# Side-chain requirements for an antibody against archaeal ribonuclease P protein component 1

A surface that mixes nonpolar side chains with acidic and basic ones poses a chemical problem: a binder must cover the first without burying the others unpaired. Archaeal ribonuclease P protein component 1 presents such a site, approached here by a ranked series of antibody Fv variants. Every structure and binding outcome described is computed rather than measured.

Target sequence: MTEMNTTWIGQLLTVVESTDPTLIGRSGNVIDETQKTLTILENGHERVFGKAAIQFTLNDGTTVLSGSSLRQRPEDRMSRNYKEA

Starting design: VH: QVQLQQSGPRLVRPSQTLSLTCAISGDSISKSLAFWSWIRQSPSRGLEWLGRTIVLVRWRNDYAVSVKSRITVNPDTSRNQFTLQLNSVTPEDTALYYCARTPLGGSGLGPGAFDYWGQGTLVTVSS VL: QSALTQPASVSGSPGQSITISCTGTSSDIGEYDYVNWYQQHPDKAPKVLLYEVSNRPSGVSSRFSGSKSGNTASLTISGLQAEDQADYHCSSLASSNLLVFGGGTKLTVL

In silico complex, binder last:
Amino acid sequence: MTEMNTTWIGQLLTVVESTDPTLIGRSGNVIDETQKTLTILENGHERVFGKAAIQFTLNDGTTVLSGSSLRQRPEDRMSRNYKEA
Amino acid sequence: QVQLQQSGPRLVRPSQTLSLTCAISGDSISKSLAFWSWIRQSPSRGLEWLGRTIVLVRWRNDYAVSVKSRITVNPDTSRNQFTLQLNSVTPEDTALYYCARTPLGGSGLGPGAFDYWGQGTLVTVSS
Amino acid sequence: QSALTQPASVSGSPGQSITISCTGTSSDIGEYDYVNWYQQHPDKAPKVLLYEVSNRPSGVSSRFSGSKSGNTASLTISGLQAEDQADYHCSSLASSNLLVFGGGTKLTVL
């Protein structure tokens, strides 16, 4: 659960599920987050993903984060009390 | 060292189902952040990606448009392997079949790159 | 026909540099920076040389380099050696077919 309460900036994001199959497996360090989007630096290029469109992991971890469930401003997400699974 | 070992029949009759198995050692189909693919090669068409599976997060398959109506790729996590089924084959399906891995994440090669390949299985479809 | 166009053959002498092209469309090479290159010796499986246009996996010689401009990706082999004689394949992500390959290029070292 600590992944939801920490900044994602600087962490390695990997897309592991999307309705667009060309996104699955794309990876890069997070350089920006908004309420509805994530931006990564992928092979020198900025790529913006709608949070609703992806599920992802951070730093090659096995915990899957669902972007559709995490559409908060970063400051609000980091202070939120998430239930333990 | 990751190794992919293929098995399956080398002669298949038209209209039957082509079935091949790829056994994985040195890696885990259930625990790796990776795609596992089938690719075939023929003199007339070169290399052709057929389909892929991933099971780490949830089971997902994607298939090439040209075969999507006939293909199934099945992971078997208990045996650490995955299979290709291609239904209703014709002589046009005669090819050298490979399985291959796409490693993902920070140490990966990105989507669509294959670092380890099976040894290849030449499958002939004829009467 | 292959979705990506490569020359059927190229040749060069030892020590020279050669370039193999891979031409696609705006919906594959033009759109995606996921162009890969493979070397294939006779009776062997392909071996990845480059991924994501220009990145070399560990163990691949720096004589192999890659680039992309518009809808065309290029593999350059410098300091050509006899063992470079092989088939070379390109691939790319594609919006319509997910993954497509070129038809392959036979490199002959003279």

Numbering is sequential along each chain. Antibody residues are marked heavy-chain or light-chain, and all others belong to the target. Each design is made from, and compared with, the best so far, called the template, which changes only where stated.

## CDR-H2 and its neighbouring loops

With heavy-chain R58→M and G112→F in place, the target is predicted to be engaged better than by the starting design. The arginine only grazes target E17 and Q55, whereas methionine lies against V16 and E17. The phenylalanine brings CDR-H3 just within reach of target T22. Added nonpolar contact may help, though neither substitution is isolated. Both enter the template.

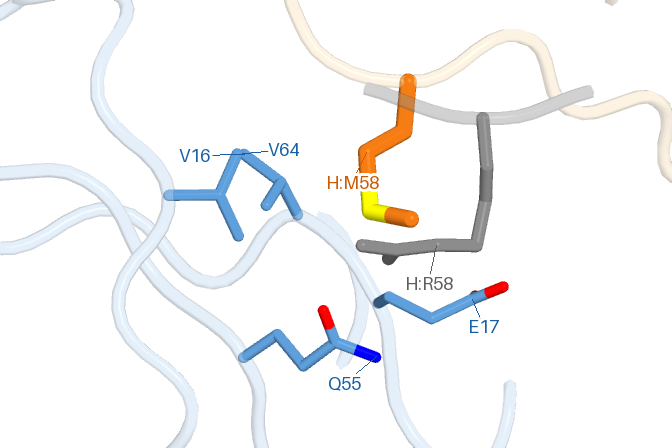
Heavy-chain R58→M near target V16 and E17, with the old side chain gray, the new one orange and target residues blue. Dashes in these pictures mark polar contacts in a single prediction; the text goes by what most predictions agree on, which may be fewer bonds.

If heavy-chain L33→R and light-chain Y51→F are introduced, predicted binding is about unchanged. In CDR-H1, leucine's packing against target T14 gives way to hydrogen bonds with T57 and the backbone of D60 and G61, perhaps an even trade. The framework ring meets target N43 with or without its hydroxyl. Neither substitution is retained.

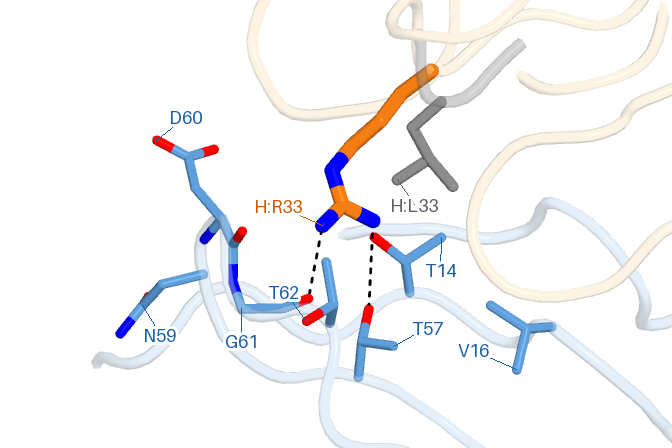
Heavy-chain L33→R near target T14, T57, D60 and G61.

## The light-chain side of the interface

Heavy-chain P111→W with light-chain Y34→D makes the modelled binder hold far less tightly. Tryptophan covers target G25 and R26 as proline does. The CDR-L1 tyrosine, however, packs and hydrogen-bonds with target R26, E42 and R47, while aspartate offers only a salt bridge to R26. Charge pairing may be a poor replacement for that broad contact.

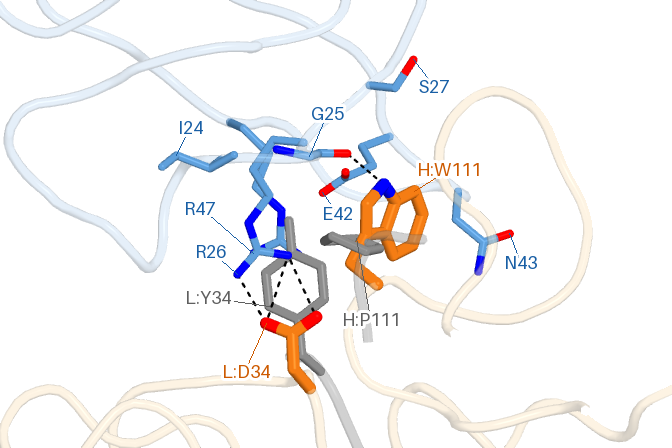
Heavy-chain P111→W and light-chain Y34→D near target G25, R26, E42 and R47.

With light-chain Y32→E, Y34→N and E52→N, the design is expected to bind worse. In CDR-L1, the new glutamate pairs with target R26, but asparagine keeps only a hydrogen bond to that residue. In CDR-L2, removing the glutamate relieves a like-charge approach to target E42 yet sacrifices bonds to N43, H45 and R47, which may matter more.

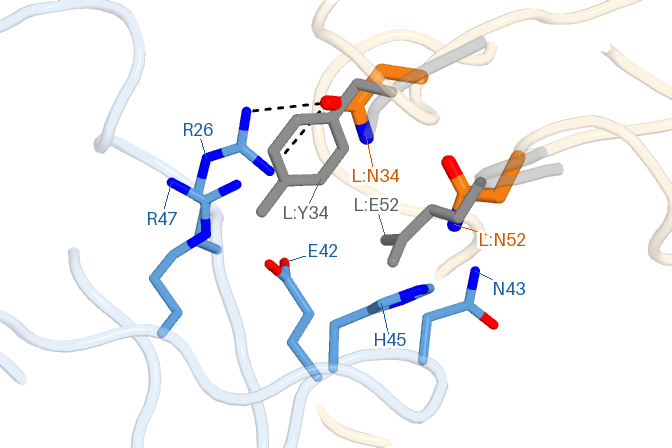
Light-chain Y34→N and E52→N near target R26, E42, N43 and R47.

After light-chain L93→N and A94→Y, the design shows a large loss in predicted affinity. In the template, the CDR-L3 leucine rests on target T22 and the alanine skims it. The variant cannot be placed reliably on the target, so its contacts supply no explanation.

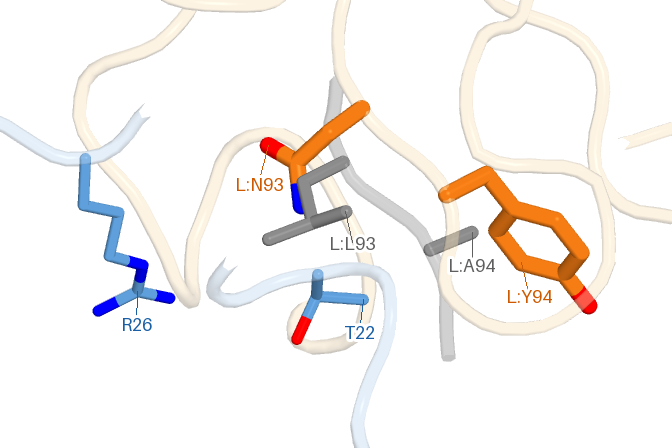
Light-chain L93→N and A94→Y near target T22 and R26.

## Around target E17 and I24

With heavy-chain R60→K and L104→N in place, computed engagement is far worse. The template's CDR-H2 arginine both pairs with target E17 and leans on I24, while its CDR-H3 leucine covers G25. Lysine keeps the charge without the flat guanidinium group, and asparagine adds polarity, but the modelled complex is too uncertain to show which matters.

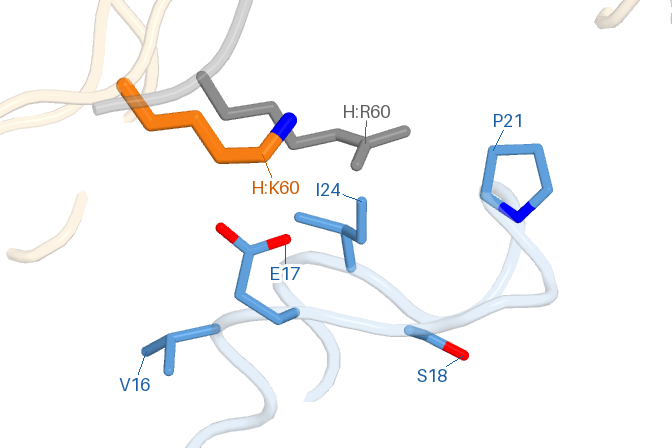
Heavy-chain R60→K near target E17, S18 and I24.

If heavy-chain F35→W and light-chain Y51→R are made, binding is predicted to be severely compromised. The larger CDR-H1 ring still meets target I24, but arginine abandons the tyrosine's contact with N43. Adjacent light-chain E52 also loses its bonds to target H45 and R47, suggesting a disturbed polar network.

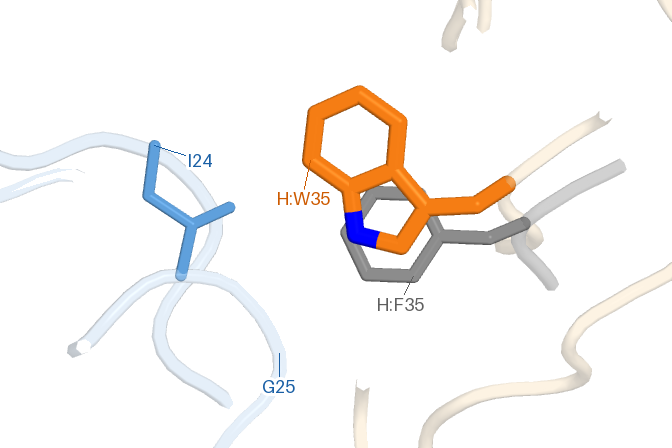
Heavy-chain F35→W near target I24 and G25.

Together, heavy-chain F35→V and M58→R and light-chain Y32→S tighten predicted binding. Neither valine nor serine holds a steady target contact, although heavy-chain I54 now meets target I24, which the phenylalanine vacates. The restored arginine forms a salt bridge with target E17, a plausible but unisolated source of the gain. All three substitutions enter the template.

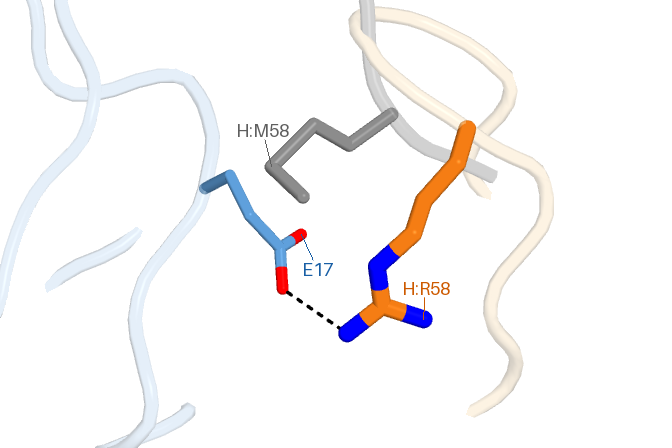
Heavy-chain M58→R near target E17, with the old binder laid onto the new pose.

Carrying heavy-chain I54→Y and light-chain S32→Y, the design is expected to bind far worse. The CDR-H2 tyrosine contacts target I24 as isoleucine does, and the CDR-L1 tyrosine merely brushes R26. Heavy-chain R60 loses its packing against target I24, and light-chain D33 its packing against R47, but these shifts do not clearly explain so large a decline.

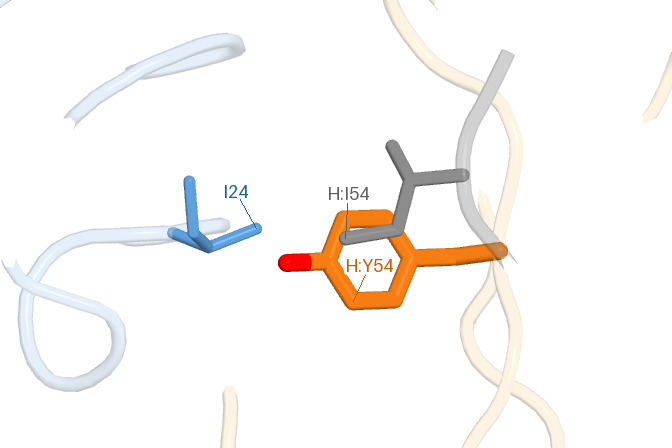
Heavy-chain I54→Y near target I24.

## CDR-H3 and the flanking contacts

After heavy-chain G105→T and light-chain Y34→V, predicted affinity falls below the template's. Threonine, like glycine, makes only marginal contact. Valine scarcely reaches target R26 and cannot reproduce the tyrosine's hydrogen bond to E42, again suggesting a preference for a long, polar aromatic side chain here.

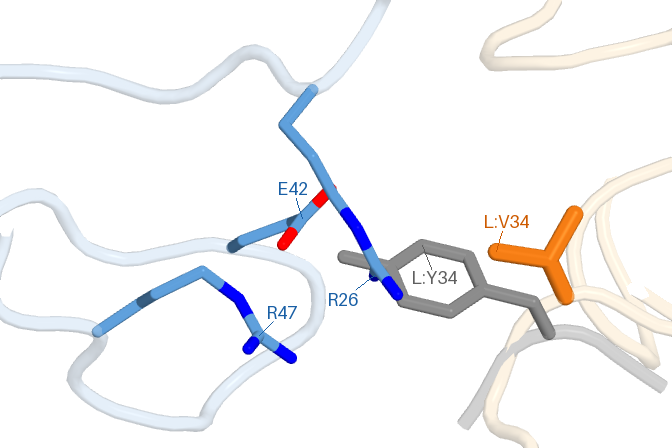
Light-chain Y34→V near target R26, E42 and R47.

With heavy-chain R58→N and G110→N in place, the target is engaged far worse in the prediction. Neither asparagine makes a lasting target contact. Losing the salt bridge to target E17 is a likely cost, though replacing the glycine beside G25 could also constrain CDR-H3.

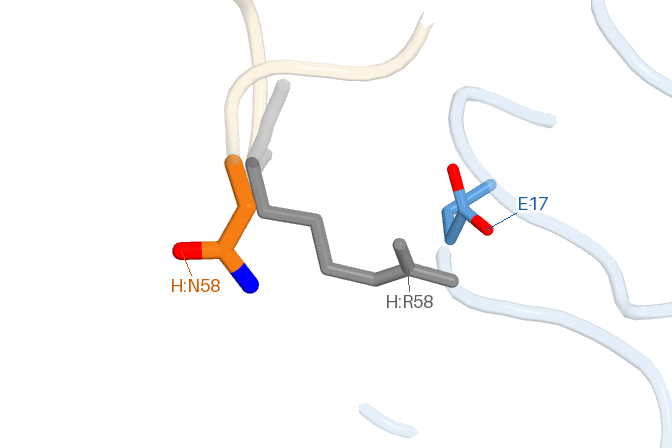
Heavy-chain R58→N near target E17.

## The nonpolar surface from target V16 to I24

If heavy-chain V35→F and I54→Y are combined, predicted binding improves, and both enter the template. Phenylalanine reaches target I24 where valine does not, and tyrosine takes over isoleucine's contact with it. Light-chain Y34 also regains its hydrogen bond to target R26. The earlier design with heavy-chain Y54 has heavy-chain V35 and light-chain Y32, so its different outcome may reflect either of those residues.

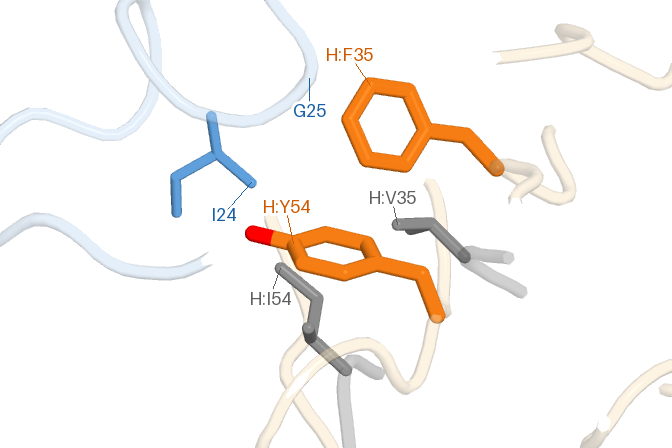
Heavy-chain V35→F and I54→Y near target I24 and G25.

Heavy-chain Y54→K and V57→R make the modelled binder adhere far less tightly. Lysine exchanges packing against target I24 for a hydrogen bond to the V16 backbone. Arginine keeps valine's contact with target V16 but leaves V64 for T57, G61 and T62. Heavy-chain R58 loses its salt bridge to target E17, and the new contacts apparently fail to compensate.

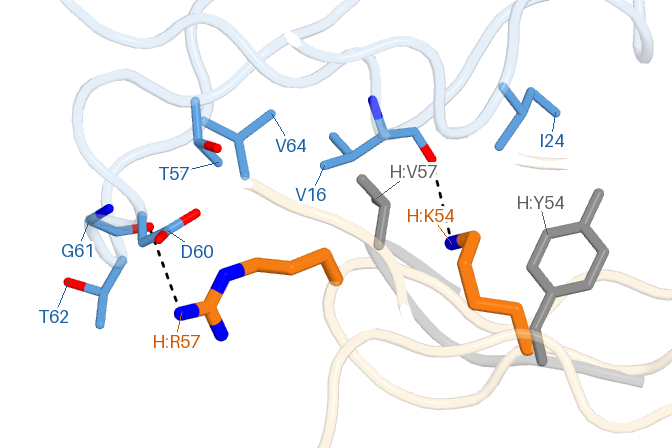
Heavy-chain Y54→K and V57→R near target V16, I24, T62 and V64.

With heavy-chain Y54→R and light-chain Y34→R, much weaker binding is expected. The heavy-chain arginine turns from target I24 to E17 and the V16 backbone. The light-chain arginine bonds to the backbone of target T22 and I24, but forfeits E42 and R47 and sets positive charge beside R26. The binder shifts position, possibly through repulsion and lost aromatic packing.

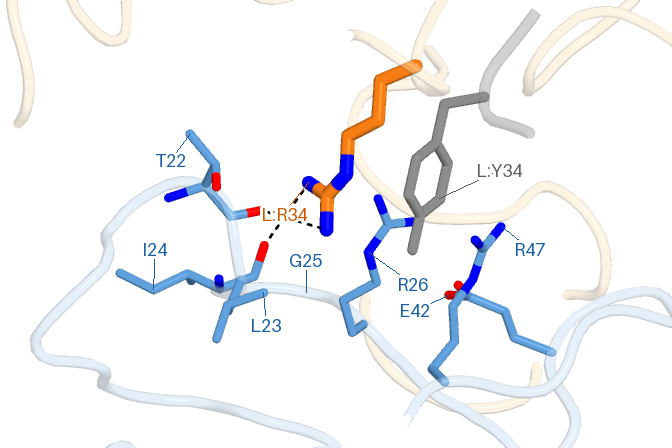
Light-chain Y34→R near target T22, I24, R26, E42 and R47.

After heavy-chain Y54→I and light-chain L98→I, computed affinity drops sharply. The heavy-chain isoleucine does not maintain contact with target I24, while the CDR-L3 isoleucine keeps P21 but loses T22. The salt bridge from heavy-chain R58 to target E17 also disappears. Both replacements are nonpolar, so shape and reach seem to matter.

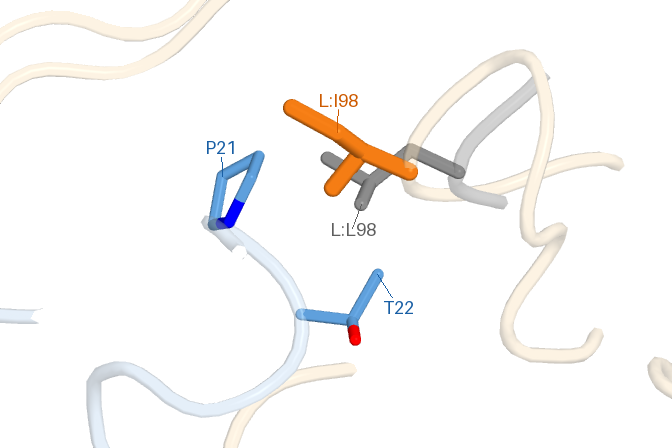
Light-chain L98→I near target P21 and T22.

## The interface as a whole

The best design is the template established by heavy-chain V35→F and I54→Y. It differs from the start by heavy-chain I54→Y and G112→F and light-chain Y32→S, and is predicted to bind far better, with a confidently modelled interface.

Final design: VH: QVQLQQSGPRLVRPSQTLSLTCAISGDSISKSLAFWSWIRQSPSRGLEWLGRTYVLVRWRNDYAVSVKSRITVNPDTSRNQFTLQLNSVTPEDTALYYCARTPLGGSGLGPFAFDYWGQGTLVTVSS VL: QSALTQPASVSGSPGQSITISCTGTSSDIGESDYVNWYQQHPDKAPKVLLYEVSNRPSGVSSRFSGSKSGNTASLTISGLQAEDQADYHCSSLASSNLLVFGGGTKLTVL

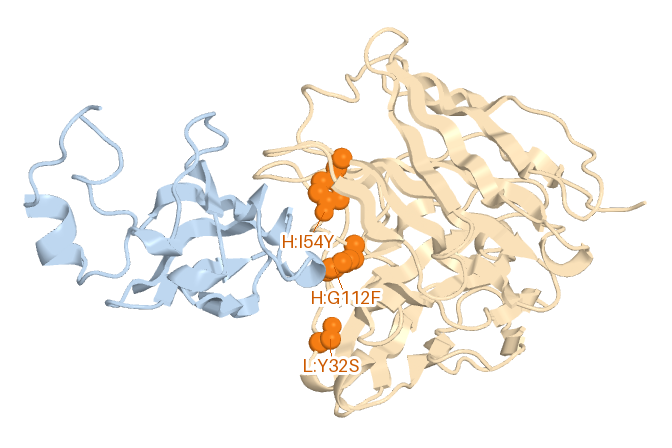
The final complex, with the target pale blue, the binder pale orange and side chains that differ from the start as orange spheres.

The predictions favor close packing flanked by specific polar contacts, although grouped substitutions make each assignment an inference. Target I24 is best served by aromatic heavy-chain F35 and Y54 together, and V16 by aliphatic heavy-chain L56 and V57. Light-chain L93 and L98, with heavy-chain F112, provide nonpolar cover for the target's helical P21–T22 segment.

On one flank, the predictions favor heavy-chain R58 and R60 opposite target E17. On the other, they favor light-chain Y34 across target R26, E42 and R47, acidic light-chain D33 and E52 beside target R47, and an aromatic ring at light-chain position 51 against target N43. They argue against replacing light-chain Y34, shortening the arginines that face target E17, or introducing positive charge where the heavy chain packs against target V16 and I24.